The starting design was an 84-residue minibinder that lay with its first helix against a protein disulfide-isomerase from Rhodopirellula, or possibly a single domain of that protein.

Target sequence: MAAMTVFIGLVSSTASAEMPIIGKVVSSLSASKVARPSATELVSADTPMWHDDFDSGWAAARRSGRPMLIFITSEDCRFCDAMKQNTFCDASIRSRLANGFVPIILRPDTNPNILARIPVTTYPTTLLAVPRGKVIAHRVGYQPPDRLHELLGLAPSSPN

Starting design: QSEEEFLDFLILQLFYLALKEAGGDFSVYINEKTGYFFIYDAEKDRIVAAFPNSDDVKPKDYTKVPDDEVMEKMEKYFLKRFKQ

Modelled complex:
């Protein structure tokens, strides 16, 4: 009977906890005119609020004047999943979206009628639009962080 | 005019842009009085999208929009209709 824990190499994934050394070493907020990012600012300011209901996203965009980033997905879409995990989890992308855009995701379970009418042959598709109704640009297929930054840069008067 | 109409209009624009990127033979038609649009697929000989979404498009009421004018006209006539 060999009931023993063979592998103990299960590492804790507390990557955010691994960075306290940087925080303690650099009190460059002693430059004093520059606000030190707090844990609250890093979490809330760099965490974009994704809308999975188009109407709520559009209303938020109208209130803020910010452009909408519309992420269009399909059923069983591996590249959609990859983009969510890699690109939309990228820290610089998250920060830029949280501070300059209204991100909206259209999924089959929340927007089935709209997605059924889209004759796009490639998913995901990412759309940049302004709340008054103009599409600025789009990208078809998987977009790594550098490609998404290029798309976001096409937004008129984007603050970031 | 509603959030559904606005979303349908964005989807129409997205669809047109995606179809142009794919290189298909697609055309946009506008009814200048109503501000309605449809996209025609010449390869499949059918309407593939319409704003508002309707199966009762009467093609005689529509005019083909030159490709280089599509986005401007979609915005112009949507704003005219949606604003009201």
């Amino acid at each position: 009977m060999a009931a023993m824990t063979v592998f103990i190499g299960l590492v804790s994934s507390t990557a955010s906890a691994e960075m306290p050394i940087i925080g303690k070493v650099v009190s460059s907020l002693s430059a004093s005119k520059v606000a030190r990012p707090s844990a609250t600012e890093l979490v809330s300011a760099d965490t974009p609020m994704w809308h999975d209901d188009f109407d709520s996203g559009w209303a938020a965009a109208r209130r803020s004047g910010r452009p909408m980033l519309i992420f269009i997905t399909s059923e069983d879409c591996r590249f959609c999943d990859a983009m969510k995990q890699n690109t939309f989890c990228d820290a610089s992308i998250r920060s830029r979206l949280a501070n300059g855009f209204v991100p909206i995701i259209l999924r089959p379970d929340t927007n089935p009628n709209i997605l059924a009418r889209i004759p796009v042959t490639t998913y995901p598709t990412t759309l940049l639009a302004v709340p008054r109704g103009k599409v600025i640009a789009h990208r078809v297929g998987y977009q790594p962080p550098d490609r998404l930054h290029e798309l976001l840069g096409l937004a008129p008067s984007s603050p970031n | 005019q509603s959030e559904e109409e606005f979303l349908d209009f964005l989807i129409l624009q997205l669809f047109y842009l995606a179809l142009k990127e794919a290189g298909g033979d697609f055309s946009v038609y506008i009814n200048e009085k109503t501000g309605y649009f449809f996209i025609y697929d010449a390869e499949k000989d059918r309407i593939v999208a319409a704003f508002p979404n309707s199966d009762d498009v009467k093609p005689k009421d529509y005019t083909k929009v030159p490709d280089d004018e599509v986005m401007e006209k979609m915005e112009k006539y949507f704003l005219k209709r949606f604003k009201q």

The binder's Phe6, Leu7, Ile11 and Leu14 covered a largely nonpolar target surface that included Phe54, Trp58, Ile114, Ile118 and Leu127. Binder Gln13 hydrogen-bonded to the backbone of target Gly133 and Val135. Binder Asp8 formed a salt bridge with target Arg117, and Glu75, on the binder's second helix, paired with target Arg132 and Lys134.

All structures and effects on binding described here were computed, with none measured in a laboratory. Each design was compared with the best one so far, called the reference.

## Position 3

Binder glutamate 3 was changed to leucine. The glutamate had rested on target Trp58 and Asp55, close to the latter's negative charge. The design came out ahead in the prediction and became the reference.

Leu3 kept those neighbors and also reached target Phe54, so the gain probably came from removing repulsion and offering a nonpolar side chain to aromatic rings. As the pose shifted, binder Glu4 formed a salt bridge with target Arg117, while binder Leu10 loosened its contacts.

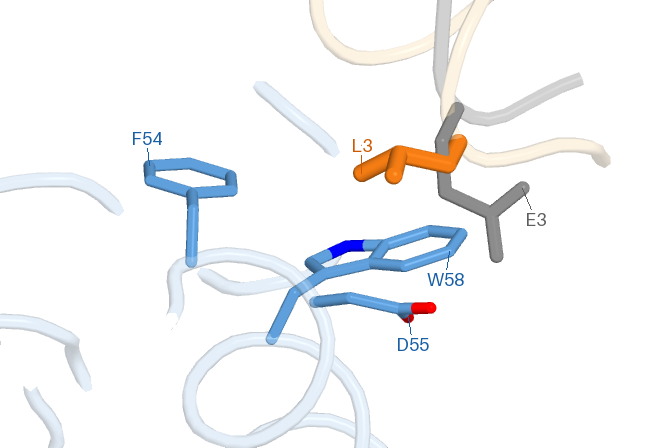
Glutamate 3 to leucine near target Phe54, Asp55 and Trp58, with the old binder laid onto the new pose, the old side chain gray, the new one orange and target residues blue. Each close-up shows one of several predicted models, with close polar atoms joined by dashes; the text follows the consensus of the predictions, so the two can differ.

## Position 47

Isoleucine 47, in a binder strand and without steady target contact, was mutated to phenylalanine. The prediction was essentially unchanged, and the reference stood. Although the pose moved, the larger ring found no lasting partner on the target.

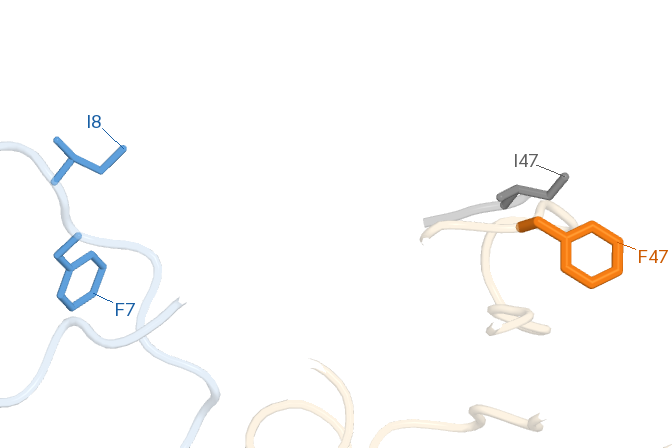
Isoleucine 47 to phenylalanine, with target Phe7 and Ile8.

## Positions 10 and 15

This design combined leucine 10 to histidine with phenylalanine 15 to leucine. Leu10 had only grazed target Phe54, Leu127 and Val135, while Phe15 had leaned on target Pro119. The result was a large predicted loss, and both mutations were dropped.

The complex could not be modelled reliably. A polar histidine may have been poorly suited to such nonpolar surroundings, or the proline may have needed an aromatic partner, but the effects could not be separated.

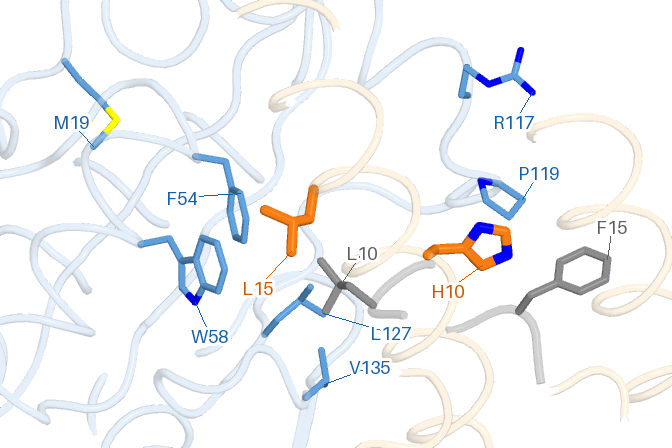
Leucine 10 to histidine and phenylalanine 15 to leucine, with target residues including Phe54, Pro119, Leu127 and Val135.

## Positions 13 and 54

Glutamine 13 to asparagine was paired with serine 54 to tyrosine. Gln13 had hydrogen-bonded to the backbone of target Gly133 and Val135 and lain against Lys134 and Val135; binder Ser54 had no steady target contact. The design was inferior by the score and was set aside.

Asn13 kept the bond to Val135 but lost that to Gly133, and the binder's Phe15 left target Pro119 as the pose shifted. The shorter amide probably could not span the same stretch of backbone, though Tyr54, which stayed clear of the target, may also have contributed.

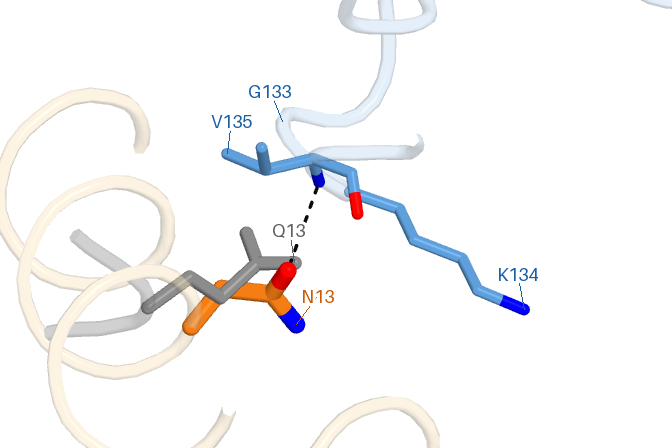
Glutamine 13 to asparagine, with target Gly133, Lys134 and Val135.

## Position 10

Binder leucine 10, in only marginal contact with target Phe54, Leu127 and Val135, became methionine. This was predicted to be harmless but no better, so leucine stayed. Met10 settled against Phe54 in a shifted pose, suggesting room for a flexible nonpolar side chain but little reward for it.

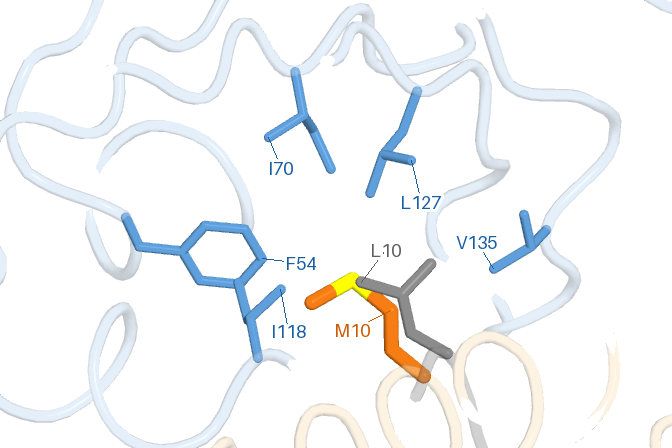
Leucine 10 to methionine, with target residues including Phe54, Leu127 and Val135.

## Position 84

The binder's terminal glutamine 84, which had no steady hold on the target, was changed to lysine. The design scored level with the reference and was not kept. The pose shifted, but the added positive charge found no target partner.

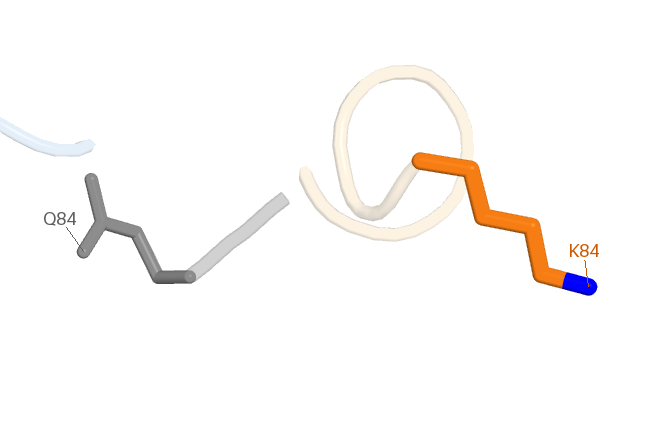
Glutamine 84 to lysine, with the old binder laid onto the new pose and no target residue near enough to draw.

## Position 54

Serine 54 to asparagine altered a binder loop residue that made no lasting contact with the target. No change in affinity was expected, and serine was retained. Asn54 likewise stayed unengaged despite a shift in pose, as might be expected when one small polar residue replaces another outside the interface.

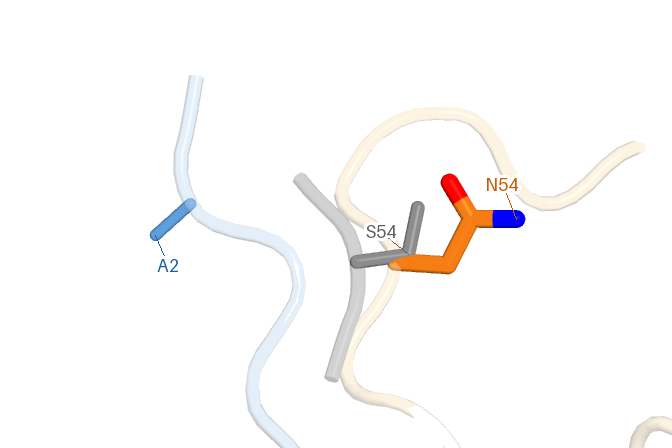
Serine 54 to asparagine near target Ala2, with the old binder laid onto the new pose.

## Position 6

Binder phenylalanine 6 was mutated to methionine. Its ring had nestled among target Phe54, Trp58, Met68 and the loop from Pro131 to Gly133. The prediction hardly moved, and the reference was unchanged.

Met6 lost Met68 and Pro131. In the shifted pose, however, binder Leu10 reached target Phe54 and Gly133, and binder Leu14 reached target Ile118, which may have made up the difference.

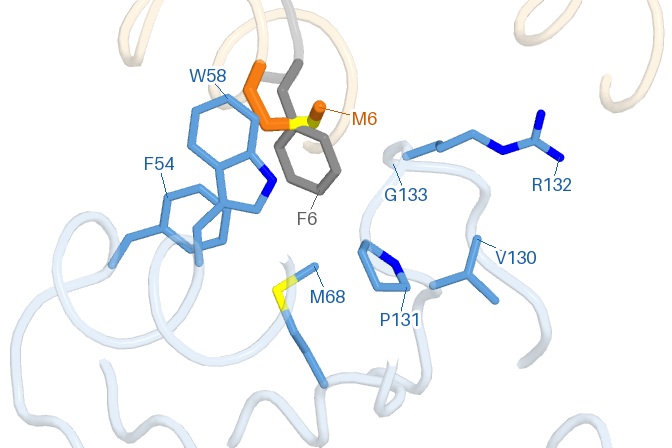
Phenylalanine 6 to methionine, with target residues including Phe54, Trp58, Met68 and Pro131.

## Position 53

Asparagine 53, a binder loop residue with no steady target contact, became lysine. The outcome was a predicted tie, and the mutation was not adopted. Lys53 did not engage the target either. The pose adjusted, with binder Leu10 meeting target Val135 and binder Phe15 leaving target Pro119.

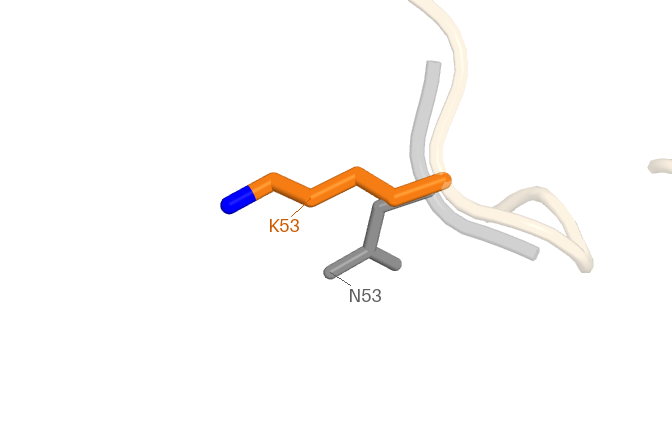
Asparagine 53 to lysine, with the old binder laid onto the new pose and no target residue within drawing range.

## Positions 9 and 79

Phenylalanine 9 to tyrosine came together with leucine 79 to glutamate. Phe9 had rested on target Gly133, and Leu79 on target Arg132. The pair was expected to enhance affinity, and both mutations entered the reference.

In a shifted pose, Tyr9 extended its contact to target Lys134, while Glu79 stayed against Arg132 and added a salt bridge to it. Both side chains plausibly suited this positively charged loop better than purely nonpolar ones, but neither was tested alone.

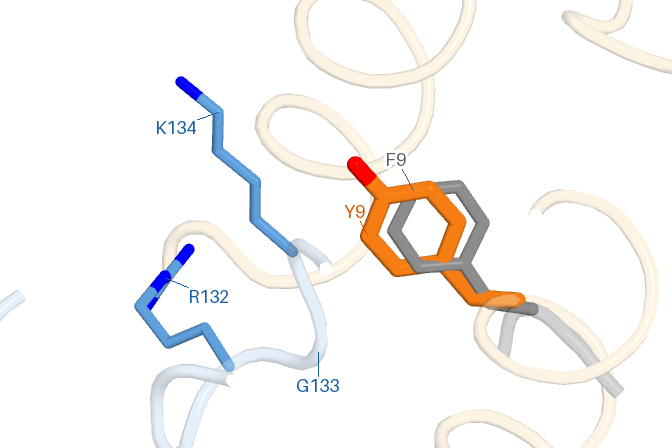
Phenylalanine 9 to tyrosine, with target Arg132, Gly133 and Lys134.

## Positions 15 and 75

Here the mutations were phenylalanine 15 to tyrosine and glutamate 75 to alanine. Phe15 had touched target Met4, Val6 and Pro119, and Glu75 had formed a salt bridge with target Lys134. Together they were predicted to be neutral, and neither was carried forward.

Tyr15 kept only Pro119, and Ala75 touched Lys134 without the charge pairing. Binder Phe78 gained contact with target Arg132, while binder Leu7 lost target Arg117. The salt bridge appeared dispensable, unless other changes masked its loss.

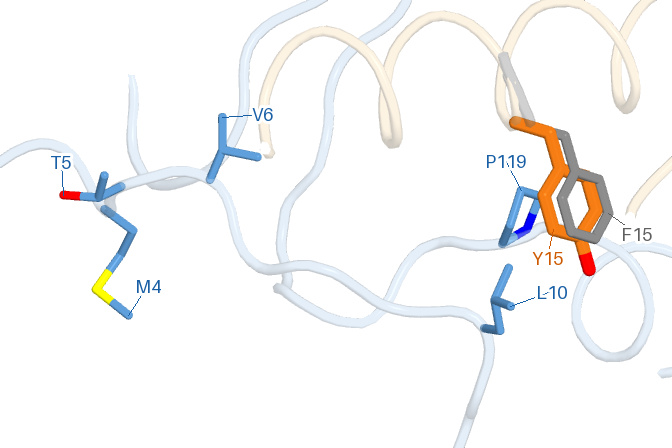
Phenylalanine 15 to tyrosine, with target residues including Met4, Val6 and Pro119.

## Position 6 again

Binder phenylalanine 6 was changed to alanine, removing the ring that lay among target Phe54, Trp58, Met68 and Pro131 to Gly133. The design came out about even in the prediction, and phenylalanine stayed.

Ala6 touched only Trp58 and Arg132. Binder Gln1, Leu10 and Leu14 picked up target Arg132, Gly133 and Ile118, respectively. As with methionine, other residues seemed to compensate, so a well-surrounded side chain was not necessarily an essential one.

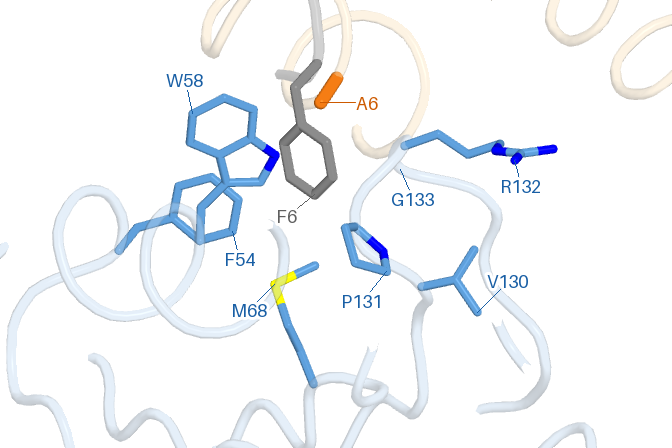
Phenylalanine 6 to alanine, with target residues including Phe54, Trp58, Met68 and Arg132.

## Position 71

Methionine 71, on the binder's second helix and without steady target contact, was mutated to glutamate. A predicted gain followed, making this the new reference.

Glu71 made no steady contact either. Elsewhere, binder Leu14 gained target Ile118 and binder Leu7 lost target Arg117. The contacts did not explain the improvement.

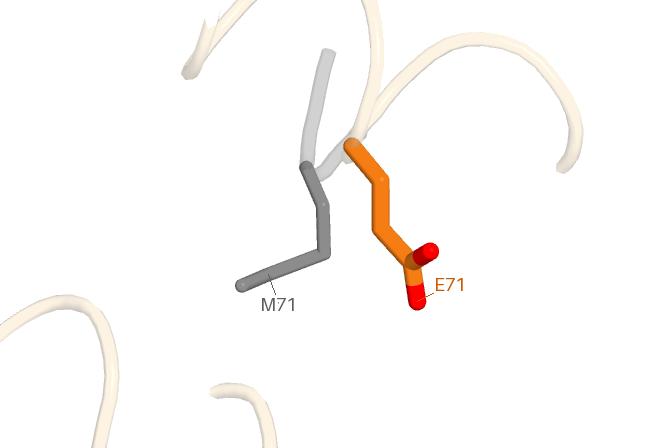
Methionine 71 to glutamate, with no target residue close enough to be shown.

## Positions 10 and 13

Leucine 10 to methionine was combined with glutamine 13 to methionine. Leu10 had brushed target Phe54, Gly133 and Val135, and Gln13 had bonded to the backbone of Gly133 and Val135. The design fell far behind in the prediction and was discarded.

No dependable pose emerged. Since Met10 alone had been tolerated in an earlier reference, suspicion fell on Met13, whose side chain could not reproduce the amide's hydrogen bonds.

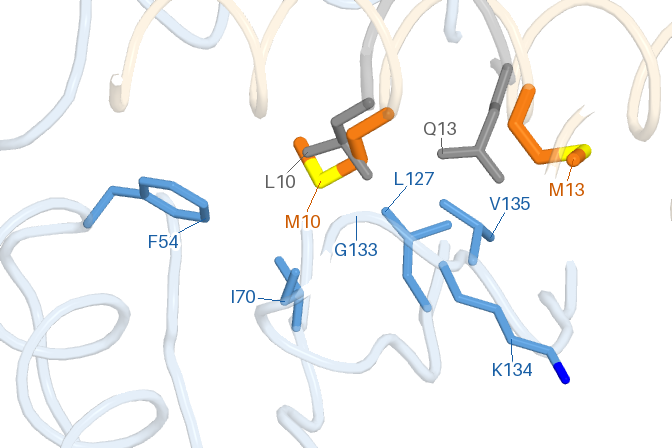
Leucine 10 to methionine and glutamine 13 to methionine, with target residues including Phe54, Gly133 and Val135.

## Positions 2 and 13

This design carried serine 2 to leucine and glutamine 13 to serine. Ser2 had scarcely reached target Trp58, while Gln13 had held the backbone of target Gly133 and Val135. The pair was expected to reduce affinity sharply and was not kept.

Leu2 lay against Trp58, and Ser13 bonded to Val135 but not Gly133. The pose shifted, gaining some contacts but separating binder Leu14 from target Ile118 and binder Phe82 from target Arg132. Serine was probably too short to replace glutamine, although a cost from Leu2 could not be excluded.

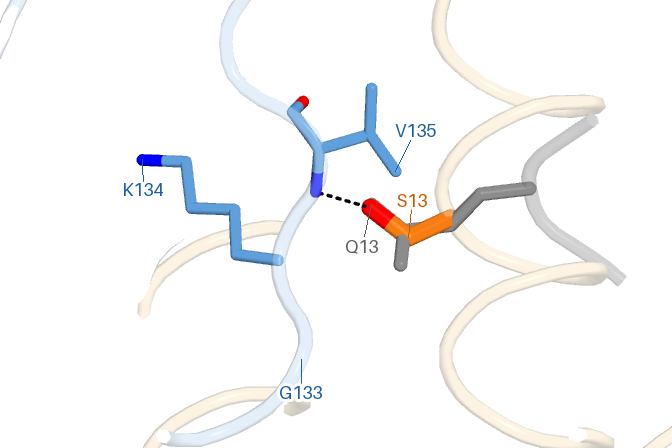
Glutamine 13 to serine, with target Gly133, Lys134 and Val135.

## Positions 13 and 82

Glutamine 13 to lysine accompanied phenylalanine 82 to serine. Gln13 had hydrogen-bonded to target Gly133 and Val135, and Phe82 had lain against target Arg132. The combination was predicted to be very harmful, so the reference stood.

Lys13 touched Val135 but made no backbone bonds, and it brought a positive charge near target Lys134. Ser82 lost Arg132, as did binder Phe6. Either mutation could have contributed to the loss.

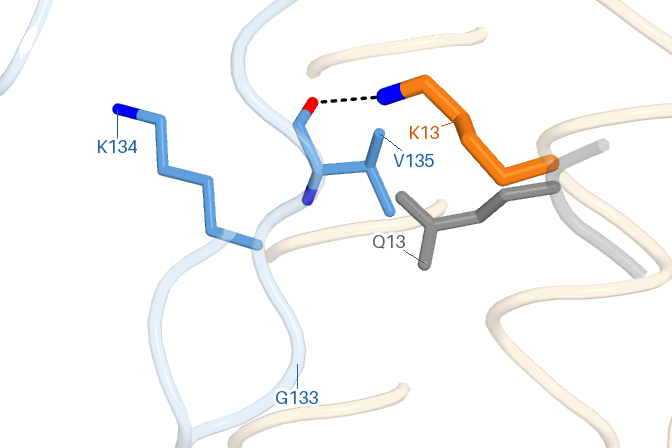
Glutamine 13 to lysine, with target Gly133, Lys134 and Val135.

## Position 75

Binder glutamate 75, which lay against target Lys134 and formed a salt bridge with it, was shortened to aspartate. The design was superior by the score and became the reference.

Asp75 kept the same interactions. A shorter side chain may have held the charge in place with less loss of flexibility, but the contacts themselves showed no cause.

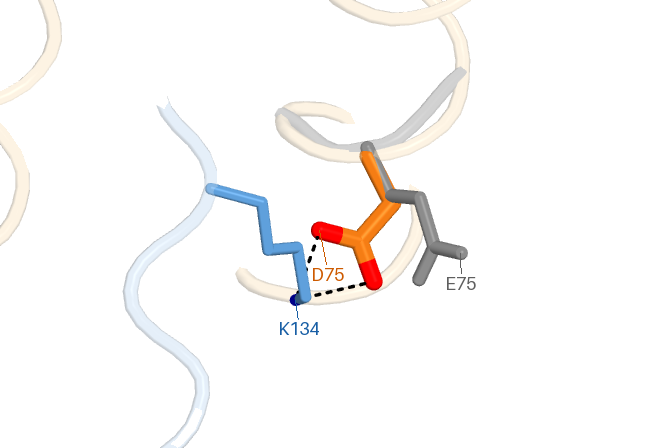
Glutamate 75 to aspartate beside target Lys134, with the old binder laid onto the new pose.

## What the target wanted

The best design overall carried Leu3, Tyr9, Glu71, Asp75 and Glu79. It came out far ahead of the start in the prediction, with a confidently modelled interface.

Final design: QSLEEFLDYLILQLFYLALKEAGGDFSVYINEKTGYFFIYDAEKDRIVAAFPNSDDVKPKDYTKVPDDEVEEKMDKYFEKRFKQ

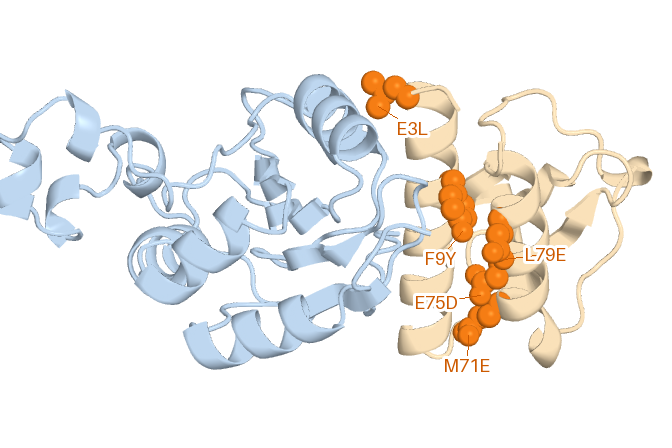
The whole final complex, with the target pale blue, the binder pale orange and side chains that differ from the start as orange spheres.

The predictions favored a nonpolar face on the binder's first helix: Leu3, Phe6 and Leu7 around target Phe54, and Ile11, Leu14 and Phe15 along target Ile118 and Pro119. Leucine was preferred at position 3 to an acid near target Asp55, whereas position 6 tolerated smaller side chains. Glutamine at position 13 appeared to be the key polar anchor, bonding to the backbone of target Gly133 and Val135. Every design that replaced it fell behind, though each also carried another mutation.

Around that face, the favored design set acids against the target's positive charges, with Glu4 and Asp8 at Arg117 and Asp75 at Lys134. Tyr9 and Glu79 were helpful as a pair, although the Glu79 salt bridge did not persist in the final model, and Glu71 helped without a visible contact. Substitutions made alone at binder positions 47, 53, 54 and 84 offered nothing. The predictions argued mainly against replacing Gln13, leaving a negative charge beside target Asp55, and combining histidine at position 10 with the loss of the ring at position 15.